Reading the interface of a minibinder and a ricin B lectin domain

The target is a ricin B lectin domain-containing protein from the fungal group leotiomyceta, and the sequence shown may be just one domain of it.

Target sequence: MFASTFLLVALVTLGLAQNDTDTSKIRRVYLTSNVNTKFVVTAGGTTAGSSLVVQTLSEKPEQQWLLQDGASTLQLADTTLCIDGGAQSNWKDMGTLSLAECEEGKEAQQWTVMEDGRIALTASNPQQCLDLVFMRAVENNAVGLYSCAGLGNTGAADKGINWPIVDVEAP

The binder is a helical miniprotein of 65 residues.

Starting sequence: QLSDEELSEIFLELHERFVDLVDQGSSKESLEEVFAEMKAVFSAIDEPDVDIIKMYRQALIVINQ

This is the structural model for those sequences.
């Protein structure tokens, strides 16, 4: 009883801390929507409090994110701003997202970039994923939170929570 | 009697109007009027597509805020 409770908390904490030290794994990417891959996650502005939306891919700086596979922040390239899930009361279906100053160890900024295309807010329970709100791939449609289980427990097959990653590579 | 396909097309039109009202910052009363129509149409669909179900559930979340 003691061991299982403390070990689970300690193992999760130690695992997360170990995974964020290798900067050689940082990718600069577009986050494309599996609903329509012409649309990408875009910062609504470049200041703290700015919303997250989708827009047609134009390669502008507001569409370029720094992340790594697995445990990661989602940092707007060339800024000190990270995607932030807000307070724990917001970690629910249709929870809103915003940019905030990146803070080391802040749970609202800790994501799991999954191999299957989902991007989960790591500490959320039930687990919440980046979601294209209303399944609408149109200019300035919001990006928010939705259960990583997906509608009908379809998981990564829920196209709204699935984000095919495309590397931004200088020639 | 309307088919699921015809009802789904009607639902999608109502859903676009609902989202447009949300984007415009419209009153809750205006949203509730469109949502009542969406609910009636959705309830009449025998086997709605997964996308339609998700759209309806997310609209329901908005109305209950």
């Amino acid at each position: 009883m003691f061991a299982s409770t403390f070990l689970l908390v300690a193992l999760v904490t130690l695992g997360l801390a170990q995974n964020d030290t290798d900067t050689s794994k940082i990718r600069r990417v577009y986050l494309t929507s599996n609903v329509n891959t012409k649309f990408v996650v875009t910062a609504g502005g470049t200041t703290a409090g700015s919303s997250l939306v989708v827009q047609t891919l134009s390669e502008k700086p507001e569409q370029q994110w720094l992340l790594q596979d697995g445990a990661s922040t989602l940092q707007l390239a060339d800024t000190t701003l990270c995607i932030d899930g807000g307070a724990q009361s917001n970690w629910k279906d249709m929870g809103t997202l915003s940019l905030a100053e990146c803070e080391e160890g802040k749970e609202a900024q800790q994501w799991t970039v999954m191999e299957d295309g989902r991007i989960a807010l790591t500490a959320s329970n039930p687990q919440q994923c980046l979601d294209l709100v209303f399944m609408r791939a149109v200019e300035n449609n919001a990006v928010g939170l939705y259960s990583c289980a997906g509608l009908g427990n379809t998981g990564a097959a829920d196209k709204g929570i699935n984000w095919p990653i495309v590397d931004v590579e200088a020639p | 009697q309307l088919s699921d396909e015809e009802l789904s097309e009607i639902f999608l039109e109502l859903h676009e109007r609902f989202v447009d009202l949300v984007d415009q910052g419209s009153s809750k009363e205006s949203l509730e009027e469109v949502f009542a129509e969406m609910k009636a149409v959705f309830s009449a669909i025998d086997e709605p597509d997964v996308d339609i179900i998700k759209m309806y559930r997310q609209a329901l979340i908005v109305i209950n805020q």

The site consists mostly of target loops, which carry Met94, Phe134, Met135, Arg136, Leu151 and Asp158, while strands contribute Asp131 and Tyr146. Helices 1 and 3 of the binder face it. All structures and outcomes here are computed predictions, and none comes from an assay. Each round edits the parent sequence, meaning the best design so far, and is compared with it.

Round 1 makes V19Q in helix 1, where the binder's Val19 rests against the target's Phe134 and Arg136. What is the effect on affinity?

Result: Predicted affinity falls sharply, and the edit is dropped. No reliable binding arrangement emerges. A longer, polar side chain probably fits poorly so close to the target.

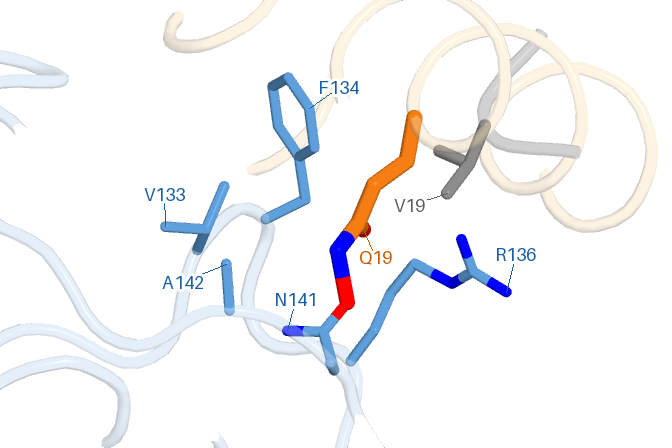
V19Q near the target's Phe134 and Arg136, with the old side chain gray, the new one orange and target residues blue. Throughout, dashed lines are the polar contacts of just the one model drawn; the description keeps to bonds found in a majority of the models.

Round 2 makes Q58I in helix 3. The binder's Gln58 touches the target's Met94, Phe134 and Tyr146, and hydrogen-bonds to Asp131 and the Phe134 backbone. Does the edit weaken or strengthen the association?

Result: It greatly weakens the predicted association and is discarded. Ile58 still meets both aromatic rings but loses Met94 and the hydrogen bonds. New polar contacts from helix 1 apparently cannot compensate, and the binder's Asp51 now lies near the target's like-charged Asp158.

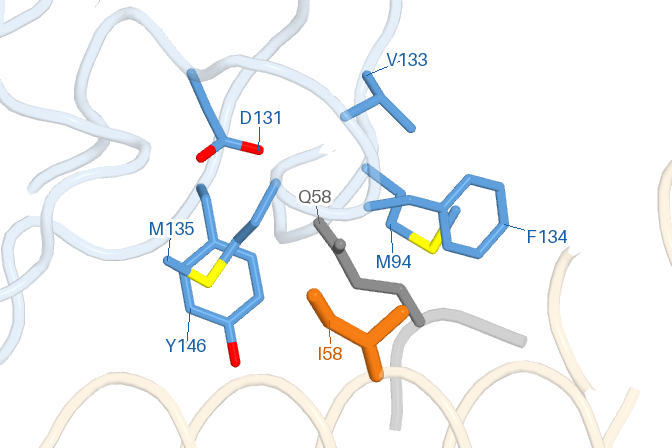
Q58I with the target's Met94, Asp131, Phe134 and Tyr146.

Round 3 combines I53V, R57L and Q58I. The binder's Ile53 leans on the target's Leu151, Arg57 grazes it, and Gln58 makes the contacts just described. Good idea or bad idea for binding?

Result: Bad idea by prediction, with a steep drop and no dependable placement of the binder. The parent sequence stays. Q58I is costly enough alone to be the likely cause, though the other edits may contribute.

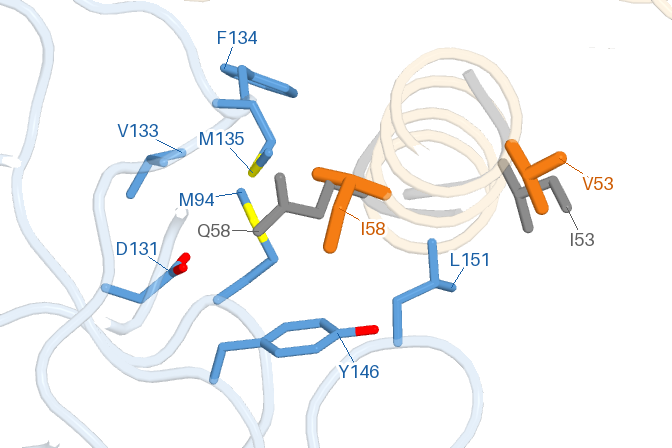
Q58I and I53V with the target's Asp131, Phe134, Tyr146 and Leu151.

Round 4 makes R57F, replacing the binder arginine that brushes the target's Leu151. How does affinity respond?

Result: No discernible effect is predicted, and Arg57 stays. Phe57 finds no lasting contact, suggesting that this position lies at the rim of the interface.

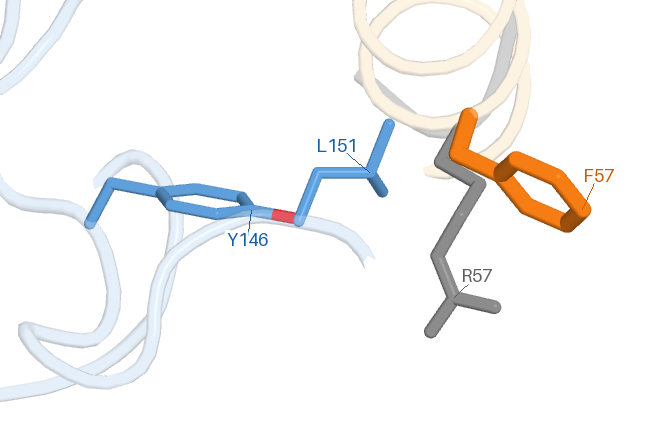
R57F with the target's Tyr146 and Leu151.

Round 5 makes H15N in helix 1, where the binder's His15 lies against the target's Phe134. Is the association weaker or stronger?

Result: It is predicted to be stronger, and this becomes the parent sequence. Asn15 only skims Phe134 and Arg136, while the binder's Phe18 gains contact with Phe134 and its Val62 loses it. The smaller side chain may let helix 1 settle differently around the ring.

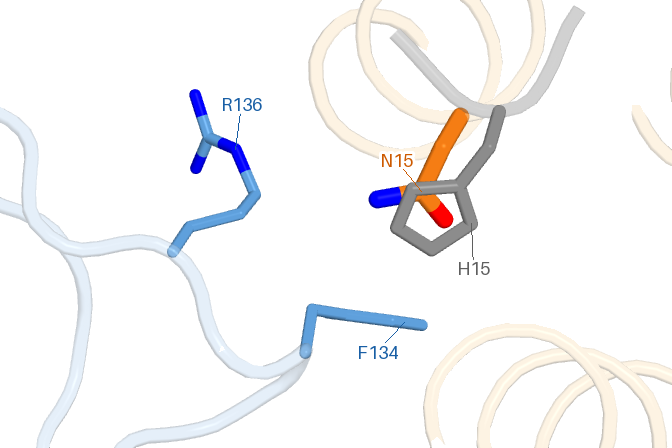
H15N with the target's Phe134 and Arg136.

Round 6 makes E32K in helix 2, where the binder's Glu32 has no persistent target contact. Is reversing the charge a good idea or a bad one?

Result: Neither, as predicted binding holds steady, and the edit is not kept. Lys32 also stays clear of the target, which probably explains the indifference.

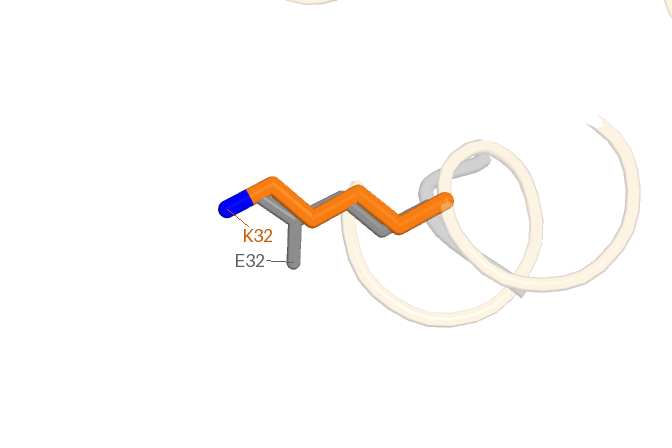
E32K, with no target residue close enough to be drawn.

Round 7 combines V19G, D51E and I63V. The binder's Val19 touches the target's Phe134 and Arg136, Asp51 touches Met135, and Ile63 has no regular partner. What happens to affinity?

Result: Predicted affinity increases, and all three edits enter the parent sequence. The Gly19 backbone hydrogen-bonds to Arg136, Glu51 still meets Met135, and Val63 remains out of contact. Elsewhere on the binder, Asn15 gains a hydrogen bond to the Phe134 backbone, Asp20 forms a salt bridge with Arg136, and Val22 reaches Phe134. Removing the valine side chain may let helix 1 draw closer, but no single edit can be credited.

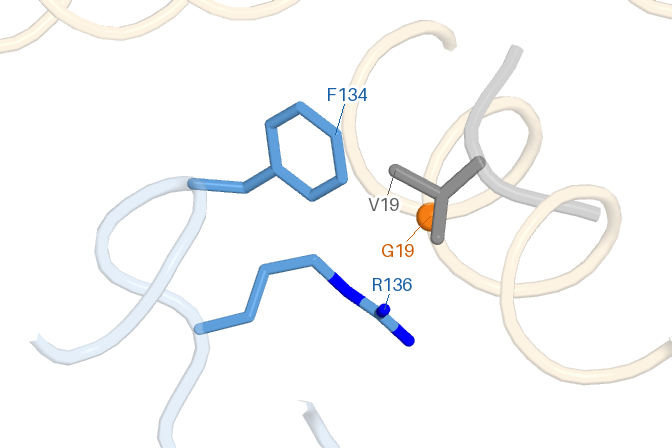
V19G with the target's Phe134 and Arg136.

Round 8 makes D20E, lengthening the binder's Asp20, which forms a salt bridge with the target's Arg136. Does this weaken or strengthen the association?

Result: It does neither in the prediction, so Asp20 stays. Glu20 makes only glancing contact with Arg136. The bridge may be dispensable because other acidic binder residues lie nearby.

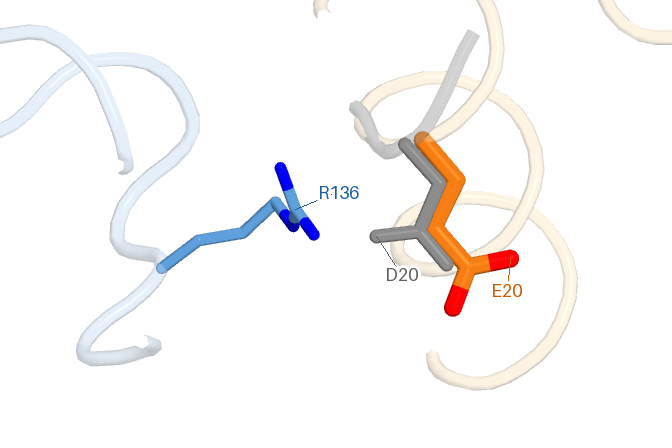
D20E with the target's Arg136.

Round 9 makes Q58Y, replacing the binder glutamine that sits among the target's Met94, Phe134 and Tyr146 and bonds to Asp131 and the Phe134 backbone. Good idea or bad idea?

Result: Bad idea, since predicted binding drops, and Gln58 stays. Tyr58 keeps the packing and the Asp131 bond and adds contact with Val133, but its backbone partner becomes Leu132. The binder's Arg57 leaves Leu151 for a salt bridge with the target's Asp93. Despite the added contacts, the larger ring seems to disturb how helix 3 sits.

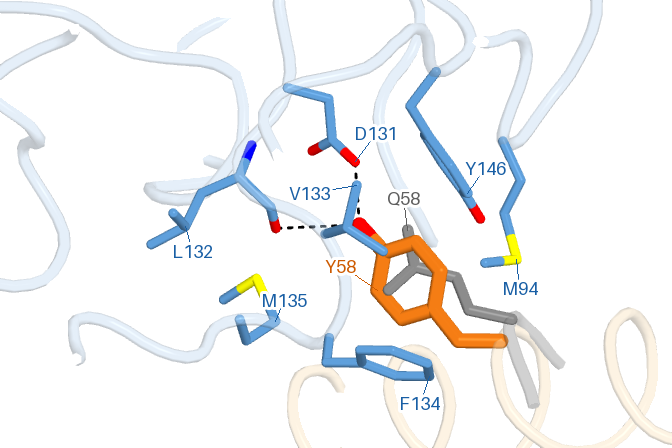
Q58Y with the target's Met94, Asp131, Leu132, Val133, Phe134 and Tyr146.

Round 10 combines D20W, Q58L and A59S. The binder's Asp20 pairs with the target's Arg136, Gln58 packs and hydrogen-bonds as before, and Ala59 lightly touches Phe134. What is the effect on affinity?

Result: Predicted affinity decreases greatly, and none of the edits is kept. Trp20 only grazes Arg136, Ser59 still brushes Phe134, and Leu58 retains the packing without the hydrogen bonds. The binder's Met55 and Val62 also lose contacts. The missing bonds are a plausible cause, as in round 2, but the edits cannot be separated.

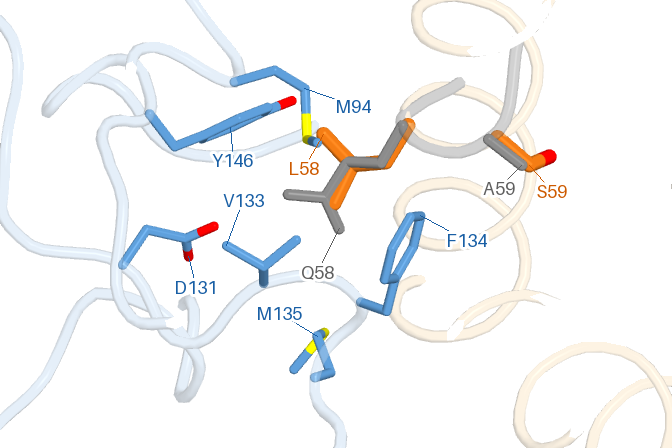
Q58L and A59S with the target's Met94, Asp131, Phe134 and Tyr146.

Round 11 makes K54R in helix 3. The binder's Lys54 forms salt bridges with the target's Asp131 and Asp158 and lies along Met135, Tyr146 and Leu151. Does arginine weaken or strengthen the association?

Result: It weakens the modelled association, so Lys54 stays. Arg54 keeps the same partners, although the binder's Met55 slips off Met135. The contacts explain little, but the broader charged group may fit less comfortably.

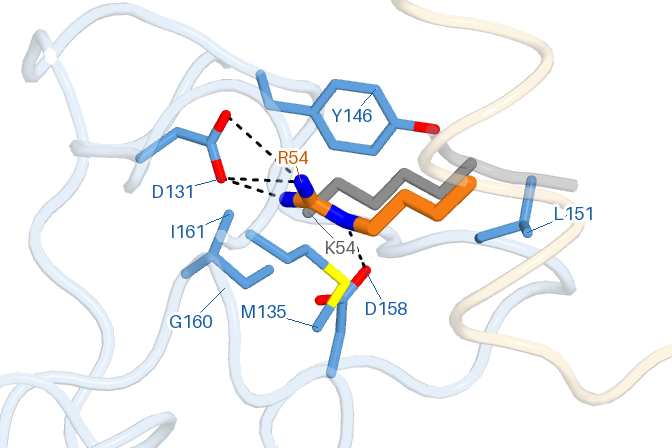
K54R with the target's Asp131, Met135, Tyr146, Leu151 and Asp158.

Round 12 combines V22I, I53T and M55A. The binder's Val22, Ile53 and Met55 rest on the target's Phe134, Leu151 and Met135, respectively. Good idea or bad idea for binding?

Result: Bad idea, with a predicted decline that leaves the parent sequence unchanged. Ile22 and Thr53 keep their partners, while Ala55 touches Phe134 instead of Met135. Less hydrophobic surface on helix 3 could be responsible, though no edit is tested alone.

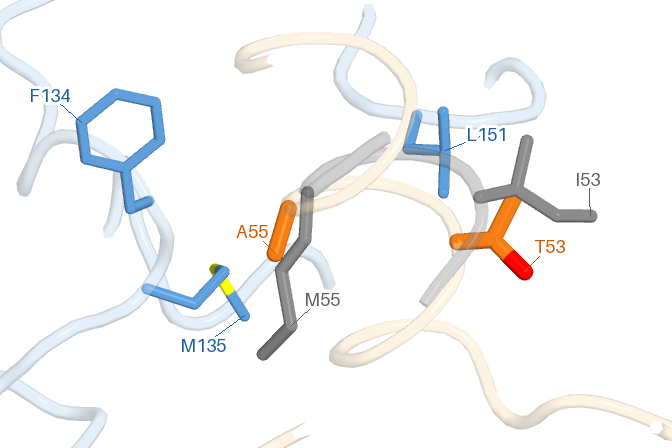
M55A and I53T with the target's Phe134, Met135 and Leu151.

Round 13 makes G19A, adding a methyl group where the binder's Gly19 backbone hydrogen-bonds to the target's Arg136. How does affinity change?

Result: Computed affinity decreases, and Gly19 stays. Ala19 touches Phe134 and Arg136, as valine did, but lacks the backbone bond. Alanine usually suits a helix better than glycine, so the loss suggests that close approach matters more here.

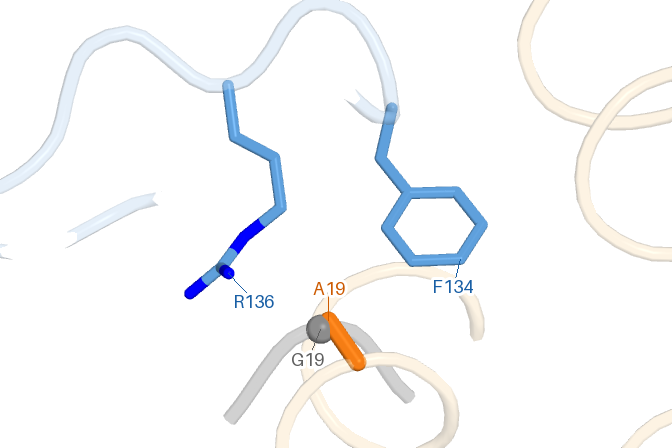
G19A with the target's Phe134 and Arg136.

Round 14 makes Q58W, replacing the binder glutamine bonded to the target's Asp131 and Phe134 backbone. Is the association weaker or stronger?

Result: It is predicted to be far weaker, with no trustworthy bound structure, and the edit is dropped. Tryptophan is probably too bulky and cannot reproduce the bonding of glutamine's amide.

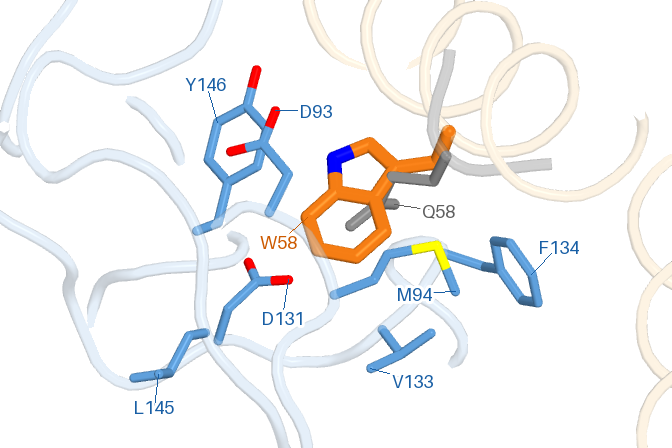
Q58W with the target's Met94, Asp131, Phe134 and Tyr146.

Round 15 makes N15S, where the binder's Asn15 hydrogen-bonds to the backbone of the target's Phe134. Good idea or bad idea?

Result: Bad idea, as predicted binding plunges, and Asn15 stays. Ser15 loses the bond and merely skims Arg136. Serine is polar too, but is probably too short to reach Phe134 as histidine and asparagine do.

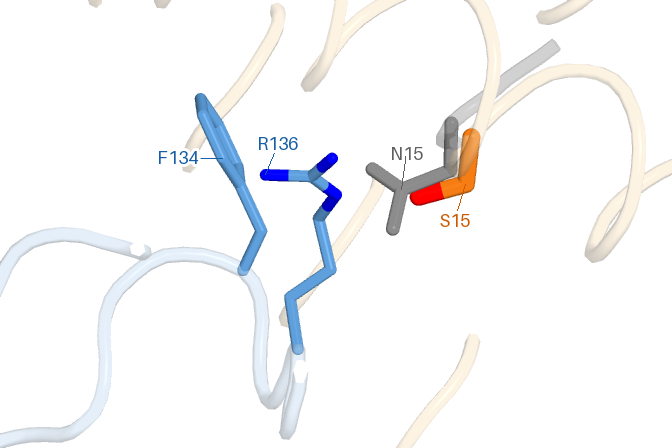
N15S with the target's Phe134 and Arg136.

Round 16 makes A59K in helix 3, where the binder's Ala59 just brushes the target's Phe134. What is the effect on affinity?

Result: Predicted affinity falls steeply, no convincing complex emerges, and Ala59 stays. Its light contact may conceal a tight space that cannot take a long, charged side chain.

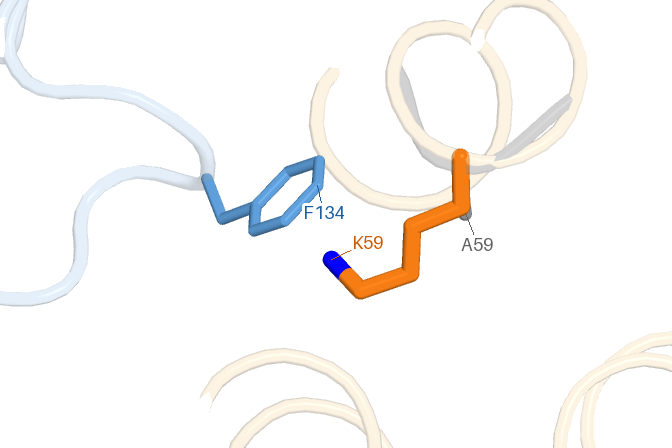
A59K with the target's Phe134.

Round 17 makes D23M in helix 1, where the binder's Asp23 forms a salt bridge with the target's Arg136. Does the edit weaken or strengthen the association?

Result: It strengthens the predicted association and is carried forward. Met23 gives up the bridge and lies against the target's Asn140 and Asn141. The binder's Glu16 and Asp20 still pair with Arg136, so the flexible methionine probably adds packing at little cost.

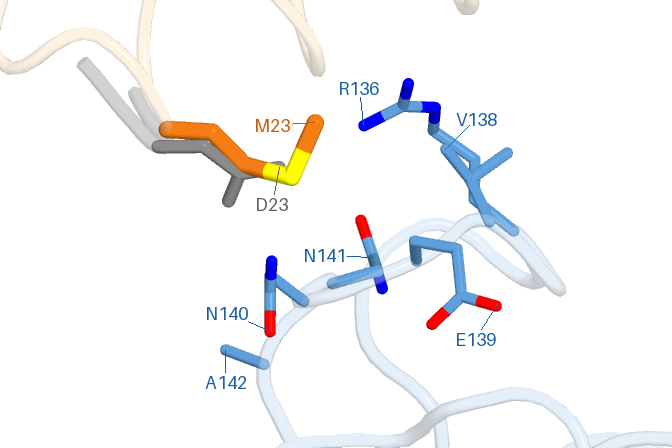
D23M with the target's Arg136, Asn140 and Asn141.

The best design overall comes from round 17 and carries H15N, V19G, D23M, D51E and I63V. It is predicted to bind far better than the starting sequence, and its interface is modelled with confidence.

Final sequence: QLSDEELSEIFLELNERFGDLVMQGSSKESLEEVFAEMKAVFSAIDEPDVEIIKMYRQALIVVNQ

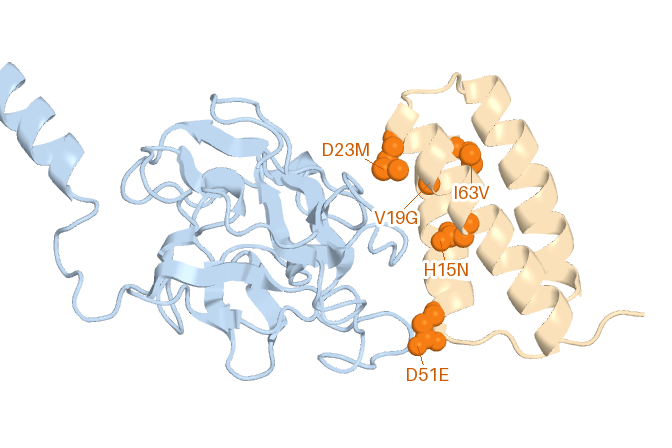
The final complex, with the target pale blue, the binder pale orange and the side chains that differ from the start as orange spheres.

On helix 3 of the binder, the predictions favor Gln58, whose amide bonds to the target's Asp131 and Phe134 backbone, and Lys54, which bridges Asp131 and Asp158. Around them, the binder's Val50 and Ile53 cover Leu151, Met55 meets Met135, and Ile61 meets Met94.

On helix 1, they favor asparagine at 15 to reach the Phe134 backbone, glycine at 19 for close approach, and methionine at 23 against Asn140 and Asn141. The binder's Phe18 and Val22 join Val62 around the Phe134 ring, while acidic residues at 16 and 20 face Arg136.

The predictions argue against aliphatic or aromatic replacements at binder position 58, arginine at 54, serine at 15, a long charged residue at 59, and even a methyl group at 19. The single edits tried at 20, 32 and 57 make little predicted difference.